Engineer: The target is a Fido domain-containing protein from Actinomycetes, possibly a single domain of it: MLTDFFVRDLHRRLYGDIWAWAGKYRQRELNIGIAPEKIAAELRTSLETMLYRFEHTSDWSPRQFGVAVHAETVRIHPFTDGNGRTTRLLANLIFLAAQDGDQLQEYDWDMDKPSYISLLRAYDRDRDPTGLAAFIGIKSFGI

The starting binder is an antibody Fv: VH: QVQLVQSGAEVKKPGASVKVSCKAFGYDFIRYRMHWVRQAPGQGLEWVGWIKIIPDLTNYAQKFQGRVTMTRDTSISTAYMELSRLRSDDTAVYYCARAIGYYHAMDIWGQGTMVTVSS VL: DIQMTQSPSSVSASVGDRVTIACRASESIRDHVNWYQQRPGKAPQLLIYAASTLQSGVPSRFSGSGSGTDFTLTINSLQPEDFATYYCQQGRIMPVTFGGGTKLEIK

Where do they meet?

Analyst: Mainly along two stretches of the target, Glu55 to Pro62 and Ala97 to Leu104, both largely loop and both carrying acidic residues. Numbering is sequential along each chain, with no antibody scheme applied. All structures and binding effects here are predictions, and none is measured.

Engineer: What does light-chain G91V do?

Analyst: Gly91, in CDR-L3, hydrogen-bonds through its backbone to target Ser58. The design is inferior by the score to the start, which remains the parent, meaning the best design so far. Valine yields no reliable pose; a branched side chain may fit poorly so close to Ser58.

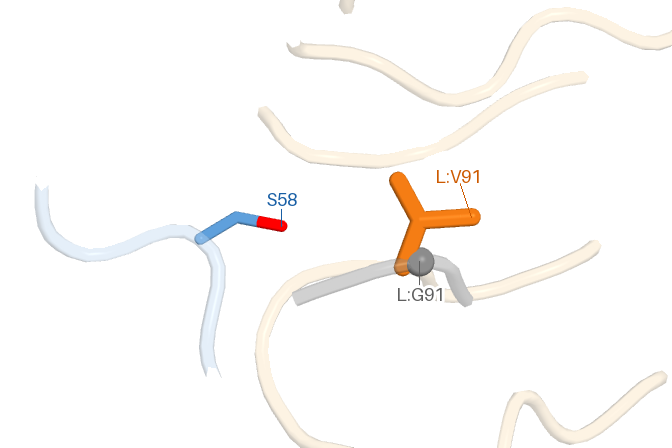
Light-chain G91V beside target Ser58, with the old residue gray, the new one orange and the target blue. These views use one predicted model apiece and draw its polar contacts as dashes; the discussion ignores those that don't recur across predictions.

Engineer: And heavy-chain Y102T?

Analyst: This CDR-H3 tyrosine lies against target Ser58, Trp60, Ser61 and Pro62. By the score, threonine is inferior. Its placement is uncertain, but it is probably too short to cover the same surface.

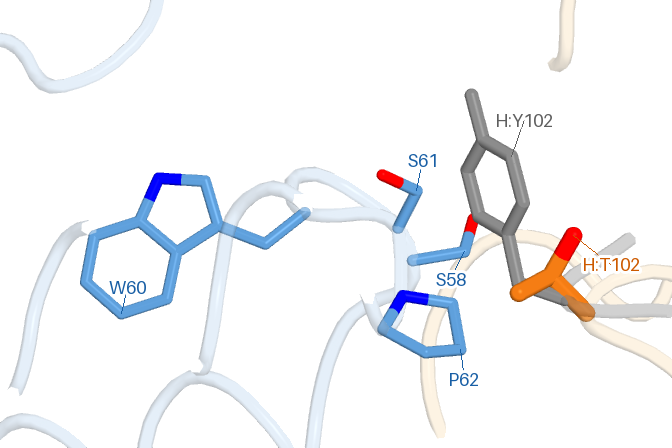
Heavy-chain Y102T with target Ser58, Trp60, Ser61 and Pro62.

Engineer: What about glycine there, heavy-chain Y102G?

Analyst: It replaces the same ring on the same patch, and this design is also inferior to the parent. No dependable pose emerges. Glycine offers no side chain for packing and may loosen the loop.

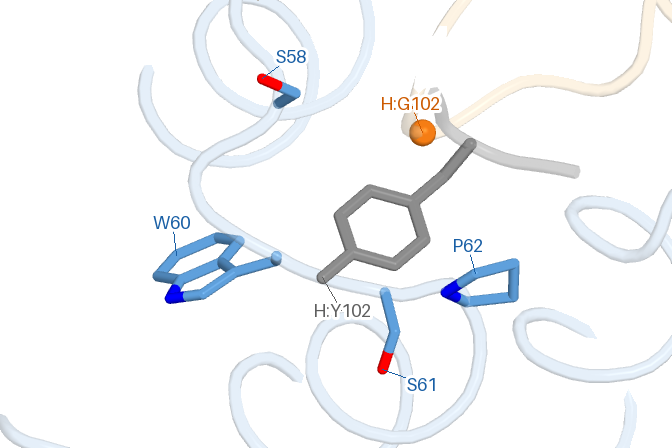
Heavy-chain Y102G with target Ser58, Trp60, Ser61 and Pro62.

Engineer: How does heavy-chain N59K fare?

Analyst: Asn59, in CDR-H2, hydrogen-bonds to the backbone of target Glu55. Lysine is inferior by the score. Its contacts are unsettled, though a longer side chain could overshoot a backbone group that asparagine reaches neatly.

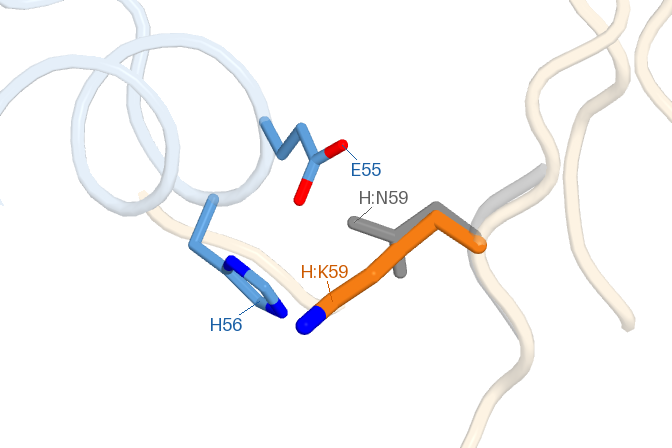
Heavy-chain N59K, overlaid on the parent's pose, near target Glu55 and His56.

Engineer: And heavy-chain I54Y?

Analyst: Ile54, also in CDR-H2, only grazes target Ala97. The score rates this design inferior. With no trustworthy pose, the contacts don't explain why.

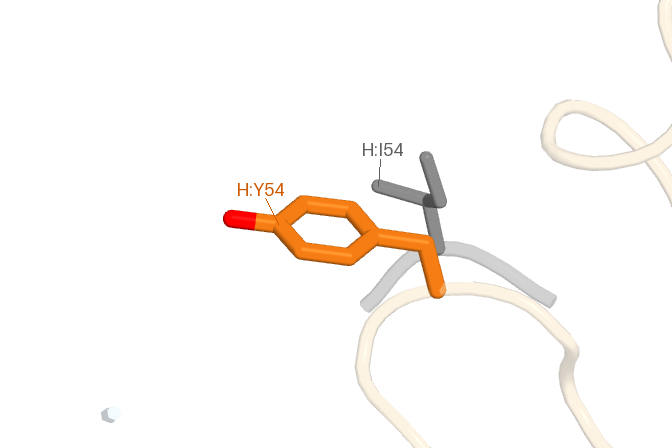
Heavy-chain I54Y, with no target residue near enough to be drawn.

Engineer: What happens with heavy-chain P55L?

Analyst: Pro55, next along that loop, rests on Ala97 in a target helix. Leucine is far superior by the score, and this design becomes the parent. Leu55 still meets Ala97, while heavy-chain Lys52 gains contact with target Phe54 and light-chain Arg30 forms a salt bridge with target Asp59. Light-chain Arg30 and Arg92 each give up a hydrogen bond to target Ser58. Leucine may fill this nonpolar spot better, or removing proline's backbone constraint may let the loop settle.

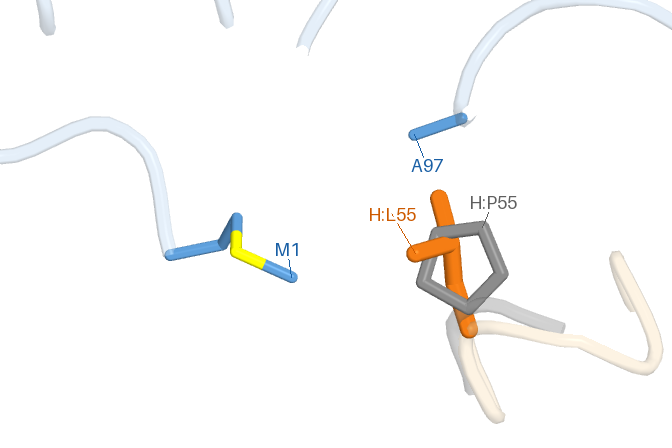
Heavy-chain P55L with target Met1 and Ala97.

Engineer: On that parent, what does heavy-chain Y102S do?

Analyst: Tyr102 still covers target Ser58 and Trp60 through Pro62. The serine design is far inferior by the score and cannot be placed with confidence. A hydroxyl without the ring is apparently not enough.

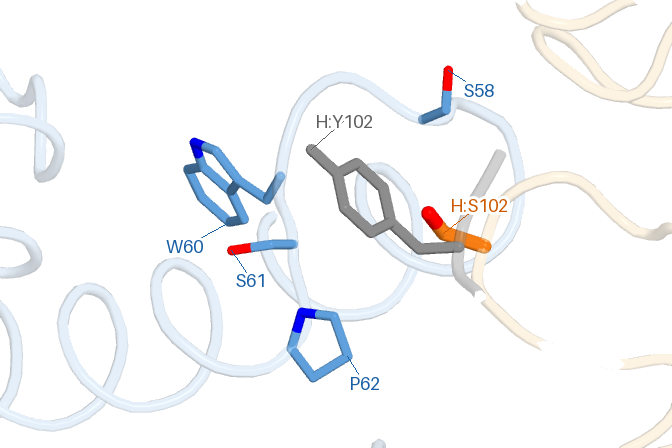
Heavy-chain Y102S with target Ser58, Trp60, Ser61 and Pro62.

Engineer: And light-chain H32Q?

Analyst: In the parent, this CDR-L1 histidine presses against target Ser58 and hydrogen-bonds to both its side chain and its backbone. Glutamine comes out inferior. It keeps only the side-chain bond, and light-chain Arg30 stops packing against target Asp59. The flat ring likely supplies a fit that a flexible amide lacks.

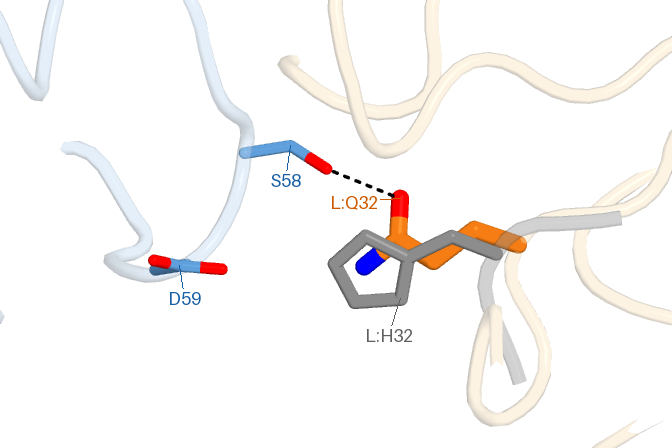
Light-chain H32Q with target Ser58 and Asp59.

Engineer: What about heavy-chain Y32F?

Analyst: Tyr32, in CDR-H1, sits against target Gly101 and Asp102 and hydrogen-bonds to the latter. By the score, phenylalanine is superior, so it is carried forward. The ring keeps both packing contacts without that bond, and heavy-chain Arg33 gains a backbone hydrogen bond to target Asp100. Removing the hydroxyl may let the two loops align better.

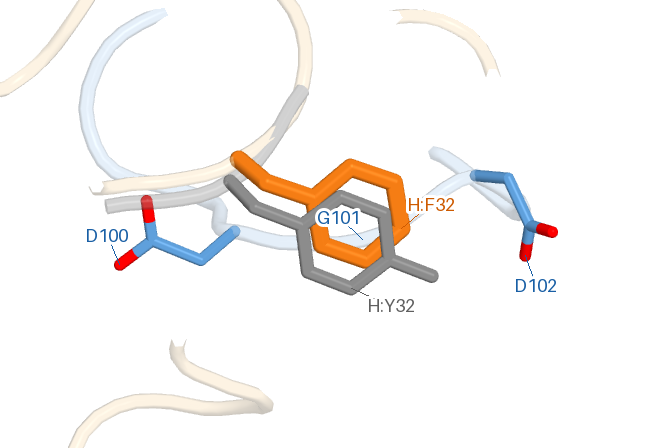
Heavy-chain Y32F with target Asp100, Gly101 and Asp102.

Engineer: And the neighbouring mutation, heavy-chain R31N?

Analyst: Arg31 makes a backbone-to-backbone hydrogen bond with target Gly101 and touches target Leu104. The design is superior by the score and takes over as parent. Asparagine keeps both contacts. Heavy-chain Phe32 now reaches target Asp100 and heavy-chain Ile54 settles against target Ala97, while heavy-chain Lys52 leaves target Phe54. Arginine's length and charge seem unnecessary here, and a compact residue may let its neighbours approach.

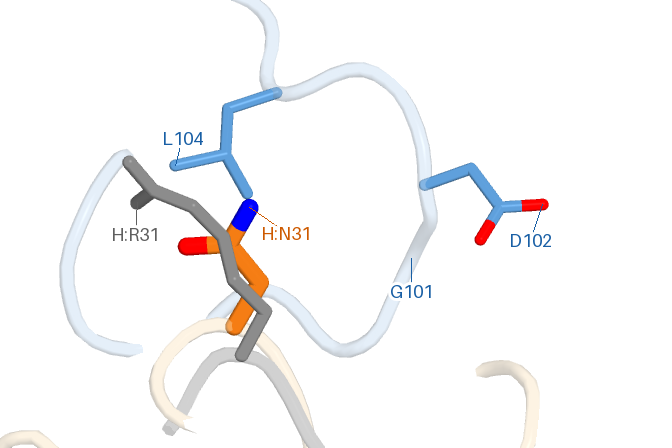
Heavy-chain R31N with target Gly101, Asp102 and Leu104.

Engineer: How does light-chain G91Y compare?

Analyst: Gly91 still bonds to target Ser58 through its backbone. Tyrosine is far inferior to the parent. It retains the bond and adds packing on Ser58, but the salt bridge between light-chain Arg30 and target Asp59 disappears. Taken with valine, this suggests that bulk here disturbs the surrounding fit, even when it adds a contact.

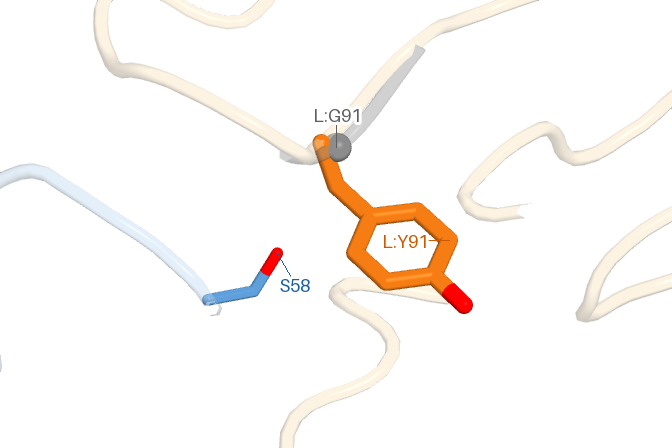
Light-chain G91Y beside target Ser58.

Engineer: What does heavy-chain Y102K give?

Analyst: The parent's ring spans target Ser58, Trp60, Ser61 and Pro62. With lysine, the design is far inferior by the score, and its pose is unresolved. Lysine has length but no flat face, so all the replacements here point to a need for the ring.

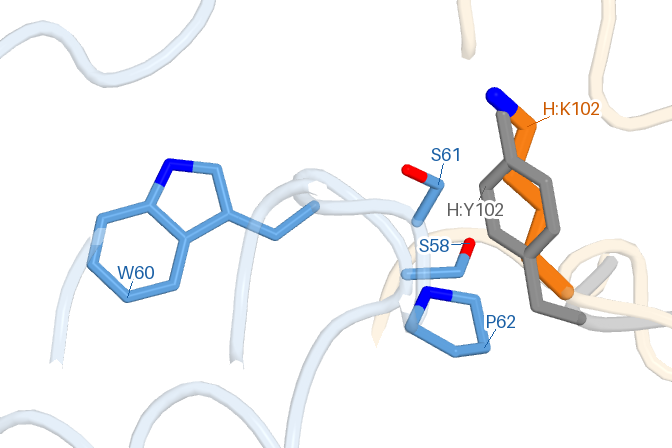
Heavy-chain Y102K, overlaid on the parent's pose, with target Ser58, Trp60, Ser61 and Pro62.

Engineer: And heavy-chain L55R?

Analyst: Leu55 now nestles against target Met1 and Ala97. The score marks arginine as far inferior. There is no reliable pose, but a long, charged side chain probably suits this nonpolar patch poorly.

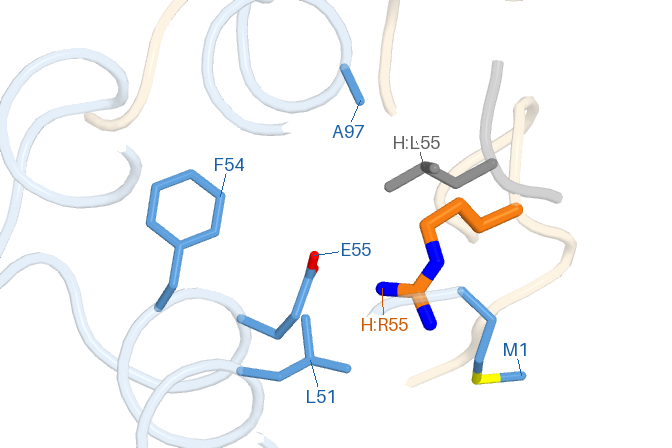
Heavy-chain L55R with target Met1, Leu51, Phe54, Glu55 and Ala97.

Engineer: What about heavy-chain Y103L?

Analyst: Tyr103, in CDR-H3, just brushes target Ser58. The design is about level with the parent, which is kept. Leucine makes the same glancing contact, so this position seems to contribute little.

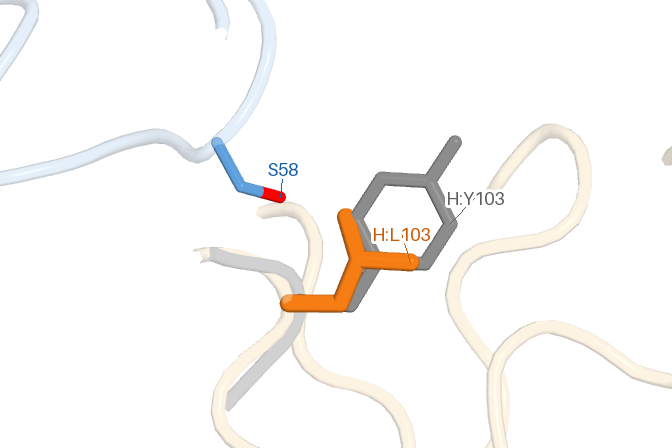
Heavy-chain Y103L near target Ser58.

Engineer: And light-chain R30Q?

Analyst: Arg30, in CDR-L1, forms a salt bridge with target Asp59. The score is essentially unchanged, and the parent stays. Glutamine hardly reaches Asp59. The bridge may be dispensable because light-chain Arg92 also pairs with that aspartate in the parent. Its loss alone is therefore unlikely to explain the G91Y result.

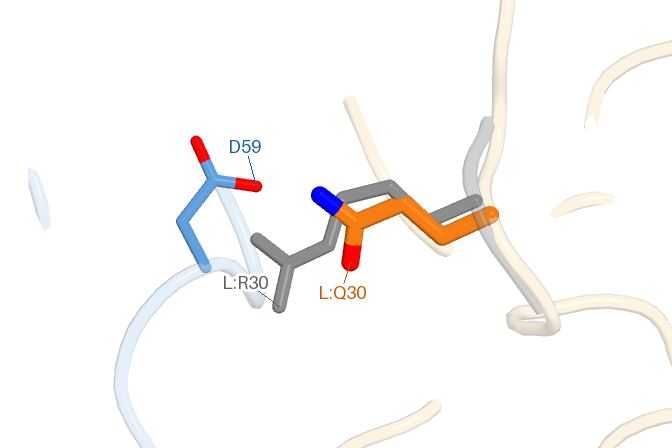
Light-chain R30Q beside target Asp59.

Engineer: Which design is best overall?

Analyst: The one carrying heavy-chain P55L, Y32F and R31N. It is far superior to the start by the score, and its interface is predicted with confidence: VH: QVQLVQSGAEVKKPGASVKVSCKAFGYDFINFRMHWVRQAPGQGLEWVGWIKIILDLTNYAQKFQGRVTMTRDTSISTAYMELSRLRSDDTAVYYCARAIGYYHAMDIWGQGTMVTVSS VL: DIQMTQSPSSVSASVGDRVTIACRASESIRDHVNWYQQRPGKAPQLLIYAASTLQSGVPSRFSGSGSGTDFTLTINSLQPEDFATYYCQQGRIMPVTFGGGTKLEIK

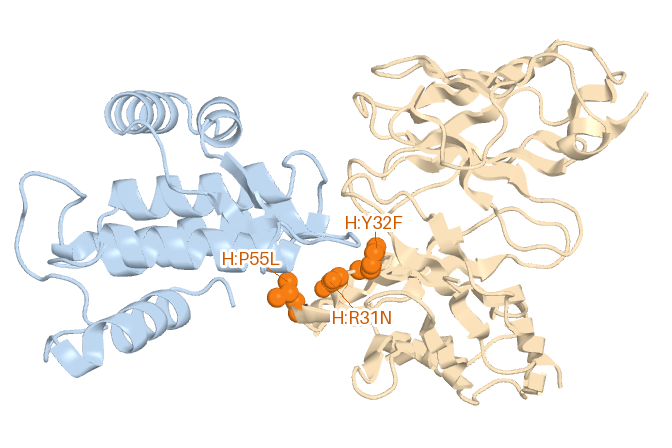
The final complex, with the target pale blue, the binder pale orange and the side chains that differ from the start as orange spheres.

Engineer: So what does this target want from a binder?

Analyst: On the heavy chain, the predictions favor nonpolar leucine at 55 against target Met1 and Ala97, and tyrosine's broad ring at 102 across target Ser58 and Trp60 through Pro62. Beside the target's Asp100 to Leu104 loop, they favor compact Asn31 and hydroxyl-free Phe32. Heavy-chain Arg33 and Lys52 form modelled salt bridges with target Asp100, though no mutation tests them.

Around target Ser58, the predictions favor light-chain His32, which both packs and hydrogen-bonds, and light-chain Gly91, which works through its backbone. Light-chain 30 and heavy-chain 103 each tolerate the one replacement tried. They weigh against bulk at light-chain 91 and, on the heavy chain, against arginine at 55, tyrosine in place of Ile54, lysine in place of Asn59, and small residues or lysine at 102.